Engineer: The target is an acetyltransferase from Vibrionaceae: MYMIERATIDDIEKLVEIQVSAFENDRKQCGSGPPGFDSHEYQTQCLERYSYFVIKSSSNVVGGFYYSLSEENLSLIRLFVDPNFQRQGLGGNALNFLINQVRTGMYIELETPTFSVEVQRFYEKSGFQKVQRIQYPSGSSYLYRKLC

The starting binder is a nanobody: EVQLVESGGGLVQPGGSLRLSCAASGVTSSNNIMGWFRQAPGKGREFVATHSRYGSSSRTNYADSVKGRFTISRDNAGNSVYLQMNSLRAEDTAVYYCLFREYIEGSPIGFYDYWGQGTQVTVSS

Predicted structure:
């Protein structure tokens, strides 16, 4: 059984720990993970700036996600799960939570790397549509949207 | 556009020291990473050390093979990064490339990478 609850300052140490583990391969190959994944200060700022939630299994924090919400869009900024709890549907549960946070006529948006084929398939099965390709020097991403 | 100028490479005996420098120009972001990768002959480019800037705070990361021997530091005012390499070994012989990584807020990919041309470090008796 899992639960999704609003994150608090007491969760930040664990949330950083999970991200360090979840993005270990990125760190080893690229010299870094996503912005601030290993920074207590950065994640504390995210707690204040974004809508930040923890994913719990049996009272233990095993993942998290945060997003921004405007009148027109929900923008999912980051979603991460403890490697020991991945592939148990927790990502899908987080997406279902996000769908319930928006009103009819709003979009949910996210980006995913063009090389992340499994992640792309997951969002497409969840009703997201590929909107555009965004080119970066280090690679590219697809912007995905779901109209709700 | 970010441009990078590396310096400080050279030939040194095992156990010796070198200091690498990299100056970045054209920087527009306050959230970024500067650091070093290296590539030995016949091998892929591998991570050495990074210095991440998040507003007024920073973090360093080191590859396990260099922890305790290498120290990365950064002059934010000059957008320069330095790698102090102590207790050098033959295995440290490589071309060292400066990295500048610029974060894109709101993106799960999160960054653009810019690379220097490389500076040769040779550790030989």
């Amino acid at each position: 059984m899992y639960m999704i609850e609003r994150a608090t300052i007491d969760d930040i140490e664990k949330l950083v720990e999970i991200q360090v583990s979840a993005f270990e391969n990125d760190r080893k190959q690229c010299g870094s993970g996503p912005p601030g994944f290993d920074s207590h200060e950065y994640q504390t700022q995210c707690l204040e700036r974004y809508s930040y939630f923890v994913i719990k299994s049996s009272s233990n924090v095993v993942g998290g996600f945060y997003y921004s919400l405007s009148e027109e869009n929900l923008s999912l900024i980051r979603l991460f799960v403890d490697p020991n709890f991945q592939r148990q549907g927790l990502g899908g549960n987080a997406l279902n939570f996000l769908i319930n946070q928006v009103r009819t006529g709003m979009y949910i948006e996210l980006e995913t790397p063009t090389f992340s084929v499994e992640v792309q398939r997951f969002y497409e099965k969840s009703g997201f549509q590929k909107v555009q390709r965004i080119q970066y020097p280090s690679g590219s991403s697809y912007l995905y949207r779901k109209l709700c | 556009e970010v441009q990078l100028v590396e310096s400080g490479g050279g030939l040194v005996q095992p156990g010796g020291s070198l200091r690498l420098s990299c100056a970045a120009s054209g920087v527009t972001s306050s959230n970024n990473i500067m650091g070093w990768f290296r590539q030995a002959p016949g091998k892929g480019r591998e991570f050495v050390a990074t210095h991440s800037r998040y507003g007024s705070s920073s973090r360093t990361n080191y590859a396990d093979s260099v922890k305790g021997r290498f120290t990365i530091s950064r002059d934010n005012a000059g957008n320069s990064v330095y790698l102090q390499m102590n207790s050098l070994r033959a295995e440290d012989t490589a071309v060292y490339y400066c990295l500048f990584r610029e974060y894109i807020e709101g993106s799960p990919i999160g960054f653009y990478d810019y690379w220097g041309q490389g500076t040769q470090v040779t550790v030989s008796s």

How does it sit?

Analyst: Structures and binding outcomes here are all computed, not measured. Numbering runs sequentially along each chain. The binder's CDR2 and nearby framework cover the target from Arg27 to Tyr42, while CDR3 reaches target Pro35, Glu111 and the loop around Pro137.

Engineer: Take serine 57 to aspartate in CDR2, where serine hydrogen-bonds to target Glu41. Improvement or regression?

Analyst: A predicted improvement, and it is kept. Aspartate hydrogen-bonds to target Ser39 and the backbone of His40 and Glu41, which probably outweighs repulsion from Glu41's charge.

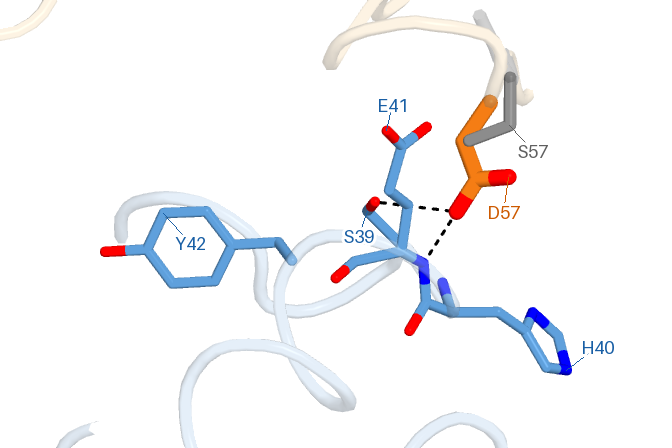
Serine 57 to aspartate near target Ser39 to Tyr42, with the old side chain gray, the new orange and target residues blue. Here and below, any dashes link polar atoms that lie close in one sampled model; the text counts only contacts that most of the models share.

Engineer: What happens to affinity with glycine 55 to arginine, arginine 101 to valine and tyrosine 103 to methionine? The first grazes target Glu41, the second Cys30 and Ser32. The tyrosine meets target Pro34 and Pro35 and hydrogen-bonds to Gly33's backbone.

Analyst: Predicted affinity falls sharply. No reliable pose emerges, and no single mutation can be blamed.

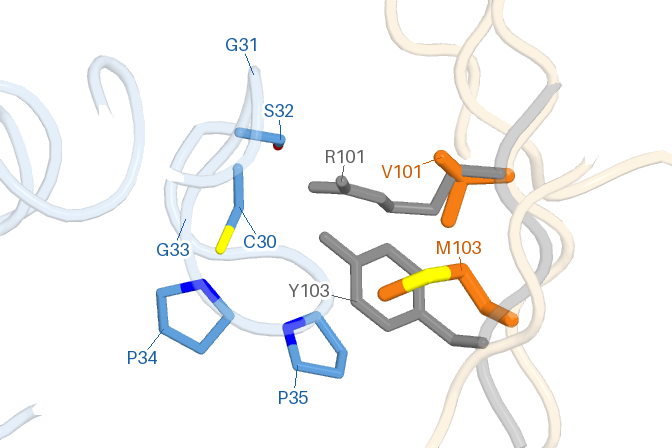
Tyrosine 103 to methionine and arginine 101 to valine, overlaid on the earlier pose beside target Cys30 to Pro35.

Engineer: In CDR3, proline 108 rests against target Ile77 and Glu111. Does proline 108 to threonine help or hurt?

Analyst: It hurts predicted binding. Threonine only brushes its neighbors, and binder Asp113 loses a backbone hydrogen bond to target Ser138. In this setting, proline may steady the loop.

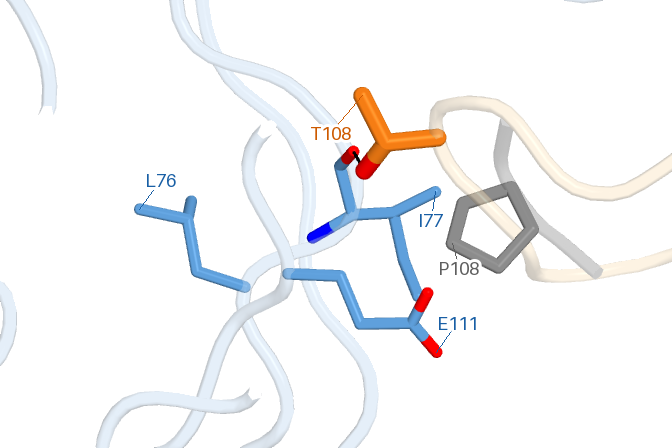
Proline 108 to threonine beside target Leu76, Ile77 and Glu111.

Engineer: What does tyrosine 54 to leucine do? This CDR2 ring covers target Pro35, Gly36, Ser39 and Tyr42, and hydrogen-bonds to Gly36's backbone.

Analyst: It weakens modelled binding. Leucine keeps only target Ser39 and Tyr42, apparently lacking the reach and polar tip.

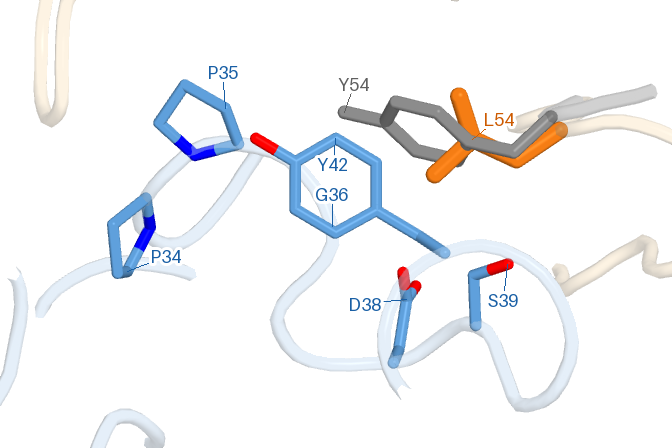
Tyrosine 54 to leucine near target Pro35, Gly36, Ser39 and Tyr42.

Engineer: Does tyrosine 54 to methionine, replacing those same contacts, tighten or loosen the complex?

Analyst: It greatly loosens the modelled complex. Only target Ser39 stays in contact, suggesting that a flexible chain cannot replace a broad ring.

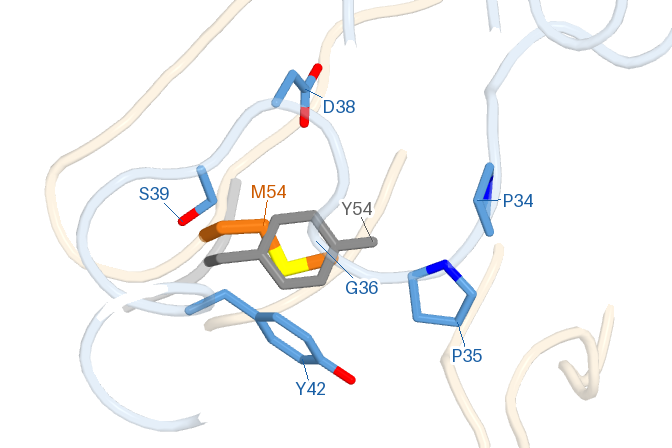
Tyrosine 54 to methionine near target Pro35, Ser39 and Tyr42.

Engineer: Glycine 110 in CDR3 grazes target Tyr136. Is glycine 110 to leucine a step forward or back?

Analyst: A large predicted step back. Leucine merely brushes target Ser141, while binder Tyr54 and Tyr103 lose contacts. The loop may need glycine's small size or backbone freedom.

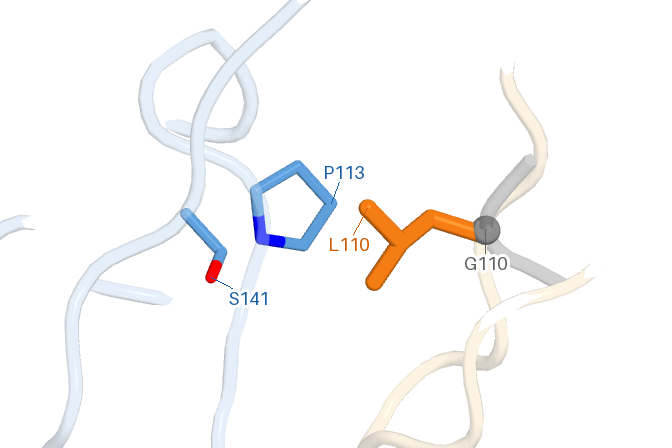
Glycine 110 to leucine near target Pro113 and Ser141.

Engineer: How does affinity respond to tyrosine 103 to tryptophan, replacing the ring against target Gly33, Pro34 and Pro35?

Analyst: Predicted affinity rises, making this the best design so far. Tryptophan retains only target Pro35, while binder Asp64 gains a salt bridge to target Lys28. Aromatic rings suit proline, but the local contacts don't explain the gain.

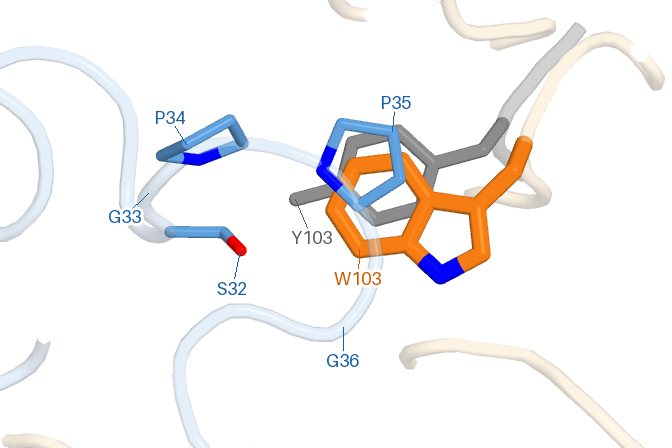
Tyrosine 103 to tryptophan beside target Ser32 to Gly36.

Engineer: Do aspartate 57 to arginine, isoleucine 109 to phenylalanine and phenylalanine 111 to isoleucine together help or hurt? Aspartate bonds with target Ser39 to Glu41, isoleucine meets Pro113, Tyr136 and Ser141, and phenylalanine meets Ser138.

Analyst: They hurt predicted binding badly. The pose is too uncertain to read, and their effects cannot be separated.

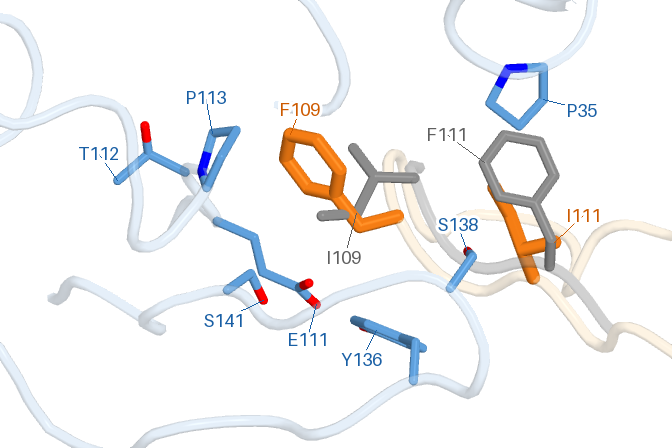
Isoleucine 109 to phenylalanine and phenylalanine 111 to isoleucine near target Pro113, Tyr136 and Ser138.

Engineer: What do tyrosine 54 to tryptophan, proline 108 to threonine and tyrosine 112 to isoleucine do together? The old residues now touch target Ser39, Glu111 and Pro137, respectively.

Analyst: They strengthen predicted binding, and all three carry forward. Tryptophan covers target Pro35, Gly36, Ser39 and Tyr42 and hydrogen-bonds to Asp38. Threonine meets target Pro35, and isoleucine keeps Pro137. Binder Asp57 loses its bonds to the target backbone. The larger ring plausibly contributes, but no mutation earns individual credit, and threonine alone was unfavorable earlier.

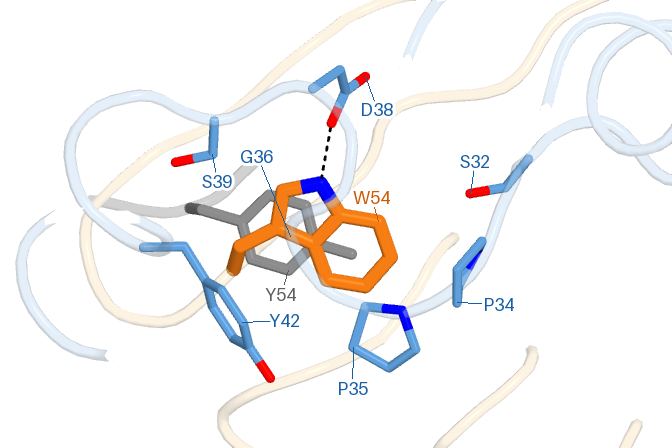
Tyrosine 54 to tryptophan near target Pro35, Asp38, Ser39 and Tyr42.

Engineer: Does phenylalanine 111 to serine, replacing the ring against target Ser138, tighten or loosen things?

Analyst: The modelled complex loosens. A backbone hydrogen bond to target Ser138 forms, but seemingly cannot repay the lost packing.

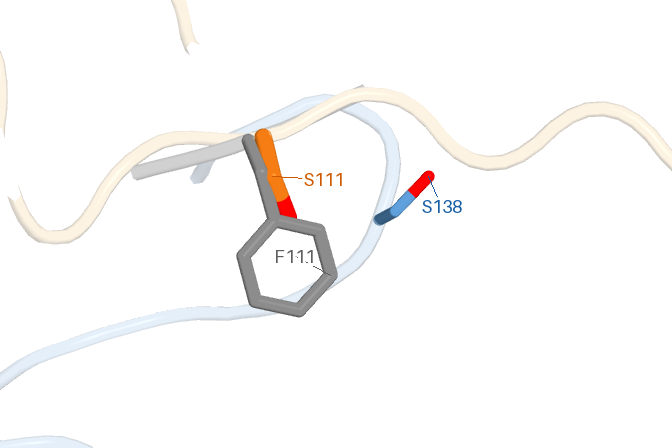
Phenylalanine 111 to serine beside target Ser138.

Engineer: Isoleucine 109 now lies against target Glu111 and Pro113. Is isoleucine 109 to valine an improvement or a regression?

Analyst: Neither; it is predicted to perform on par, so isoleucine stays. Valine keeps target Glu111 but loses Pro113, a contact that appears dispensable.

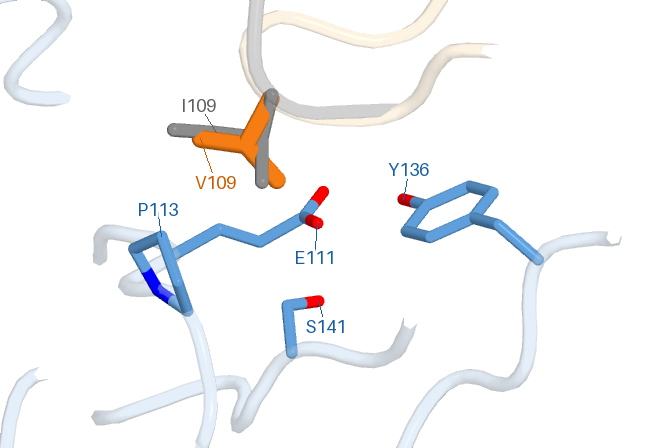
Isoleucine 109 to valine near target Glu111 and Pro113.

Engineer: And affinity with isoleucine 109 to phenylalanine, starting from the same contacts?

Analyst: Predicted affinity drops steeply. The ring touches target Glu111, Thr112 and Pro113, but binder Thr108 leaves target Pro35. The extra bulk may displace the loop.

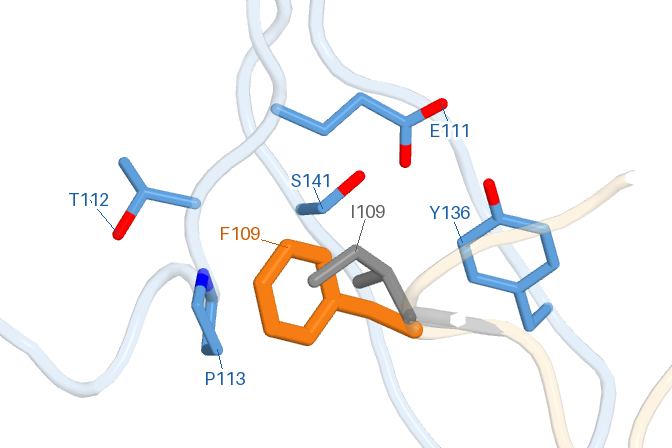
Isoleucine 109 to phenylalanine beside target Glu111 to Pro113.

Engineer: Does tryptophan 54 to isoleucine help or hurt, given the ring's contacts from target Pro35 to Tyr42?

Analyst: It hurts greatly in the prediction. Isoleucine reaches only target Ser39. Binder Asp57 regains its bonds to the target backbone, but they apparently cannot make up for the ring.

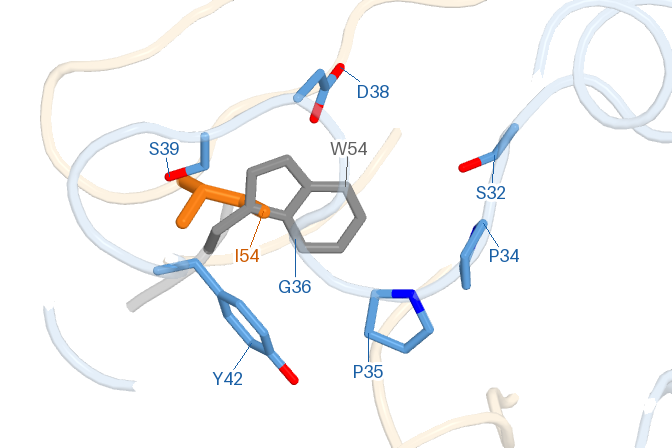
Tryptophan 54 to isoleucine near target Pro35, Asp38, Ser39 and Tyr42.

Engineer: What do serine 52 to glycine, serine 56 to alanine and glycine 110 to leucine do? Respectively, the originals graze target Ser32, hydrogen-bond to Glu41 and graze Tyr136.

Analyst: They weaken predicted binding severely. Positions 52 and 56 make no lasting contact, leucine just skims target Glu111 and Tyr136, and CDR3 loses packing on Pro113, Pro137 and Ser138. Leucine's earlier result makes it a suspect, though the others may contribute.

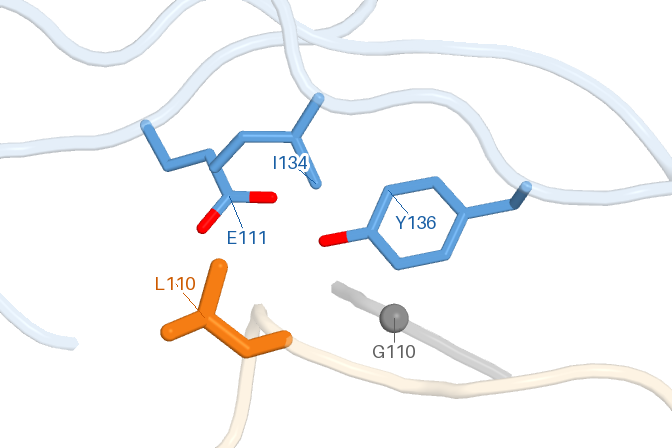
Glycine 110 to leucine near target Glu111, Ile134 and Tyr136.

Engineer: Threonine 108 sits against target Pro35. Does threonine 108 to arginine tighten or loosen the complex?

Analyst: The modelled complex loosens greatly. Arginine reaches target Ile77, Leu110 and Glu111 instead, without a salt bridge. Placing a bulky charge against hydrophobic residues may be costly.

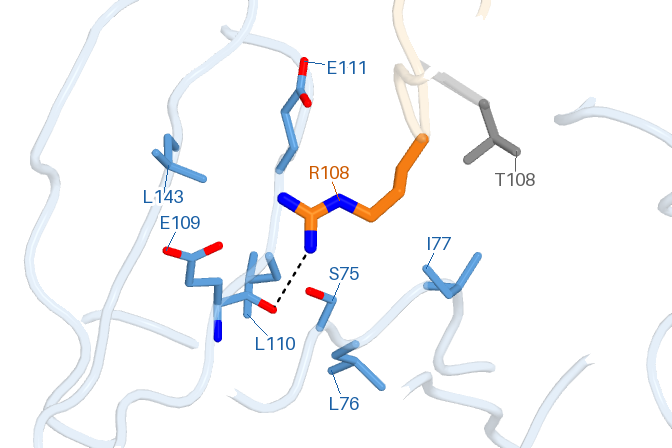
Threonine 108 to arginine near target Ile77, Leu110 and Glu111.

Engineer: Which design is best overall?

Analyst: The one with Trp54, Asp57, Trp103, Thr108 and Ile112, predicted with a confident interface to bind far better than the start: EVQLVESGGGLVQPGGSLRLSCAASGVTSSNNIMGWFRQAPGKGREFVATHSRWGSDSRTNYADSVKGRFTISRDNAGNSVYLQMNSLRAEDTAVYYCLFREWIEGSTIGFIDYWGQGTQVTVSS

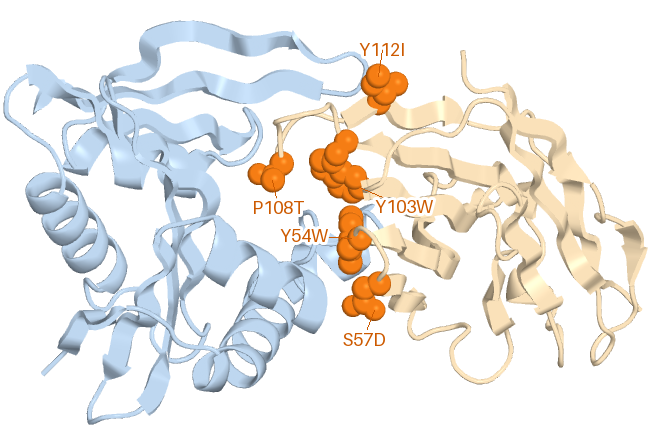
The final complex, with the target pale blue, the binder pale orange and changed side chains as orange spheres.

Engineer: What does this target want from a binder?

Analyst: The predictions favor large aromatics at binder positions 54 and 103 against the target's Pro35 loop, and aspartate at 57 bonding to target Ser39. Framework residues Phe37 and Phe47, untested here, lie against target Cys30 and Gly31.

In CDR3, they favor isoleucine or valine at 109 against target Glu111, glycine at 110, and phenylalanine at 111 against target Ser138. Thr108 and Ile112 are supported only together with Trp54. They disfavor aliphatic side chains at 54, arginine at 108, phenylalanine at 109, leucine at 110 and serine at 111, even where new contacts appear.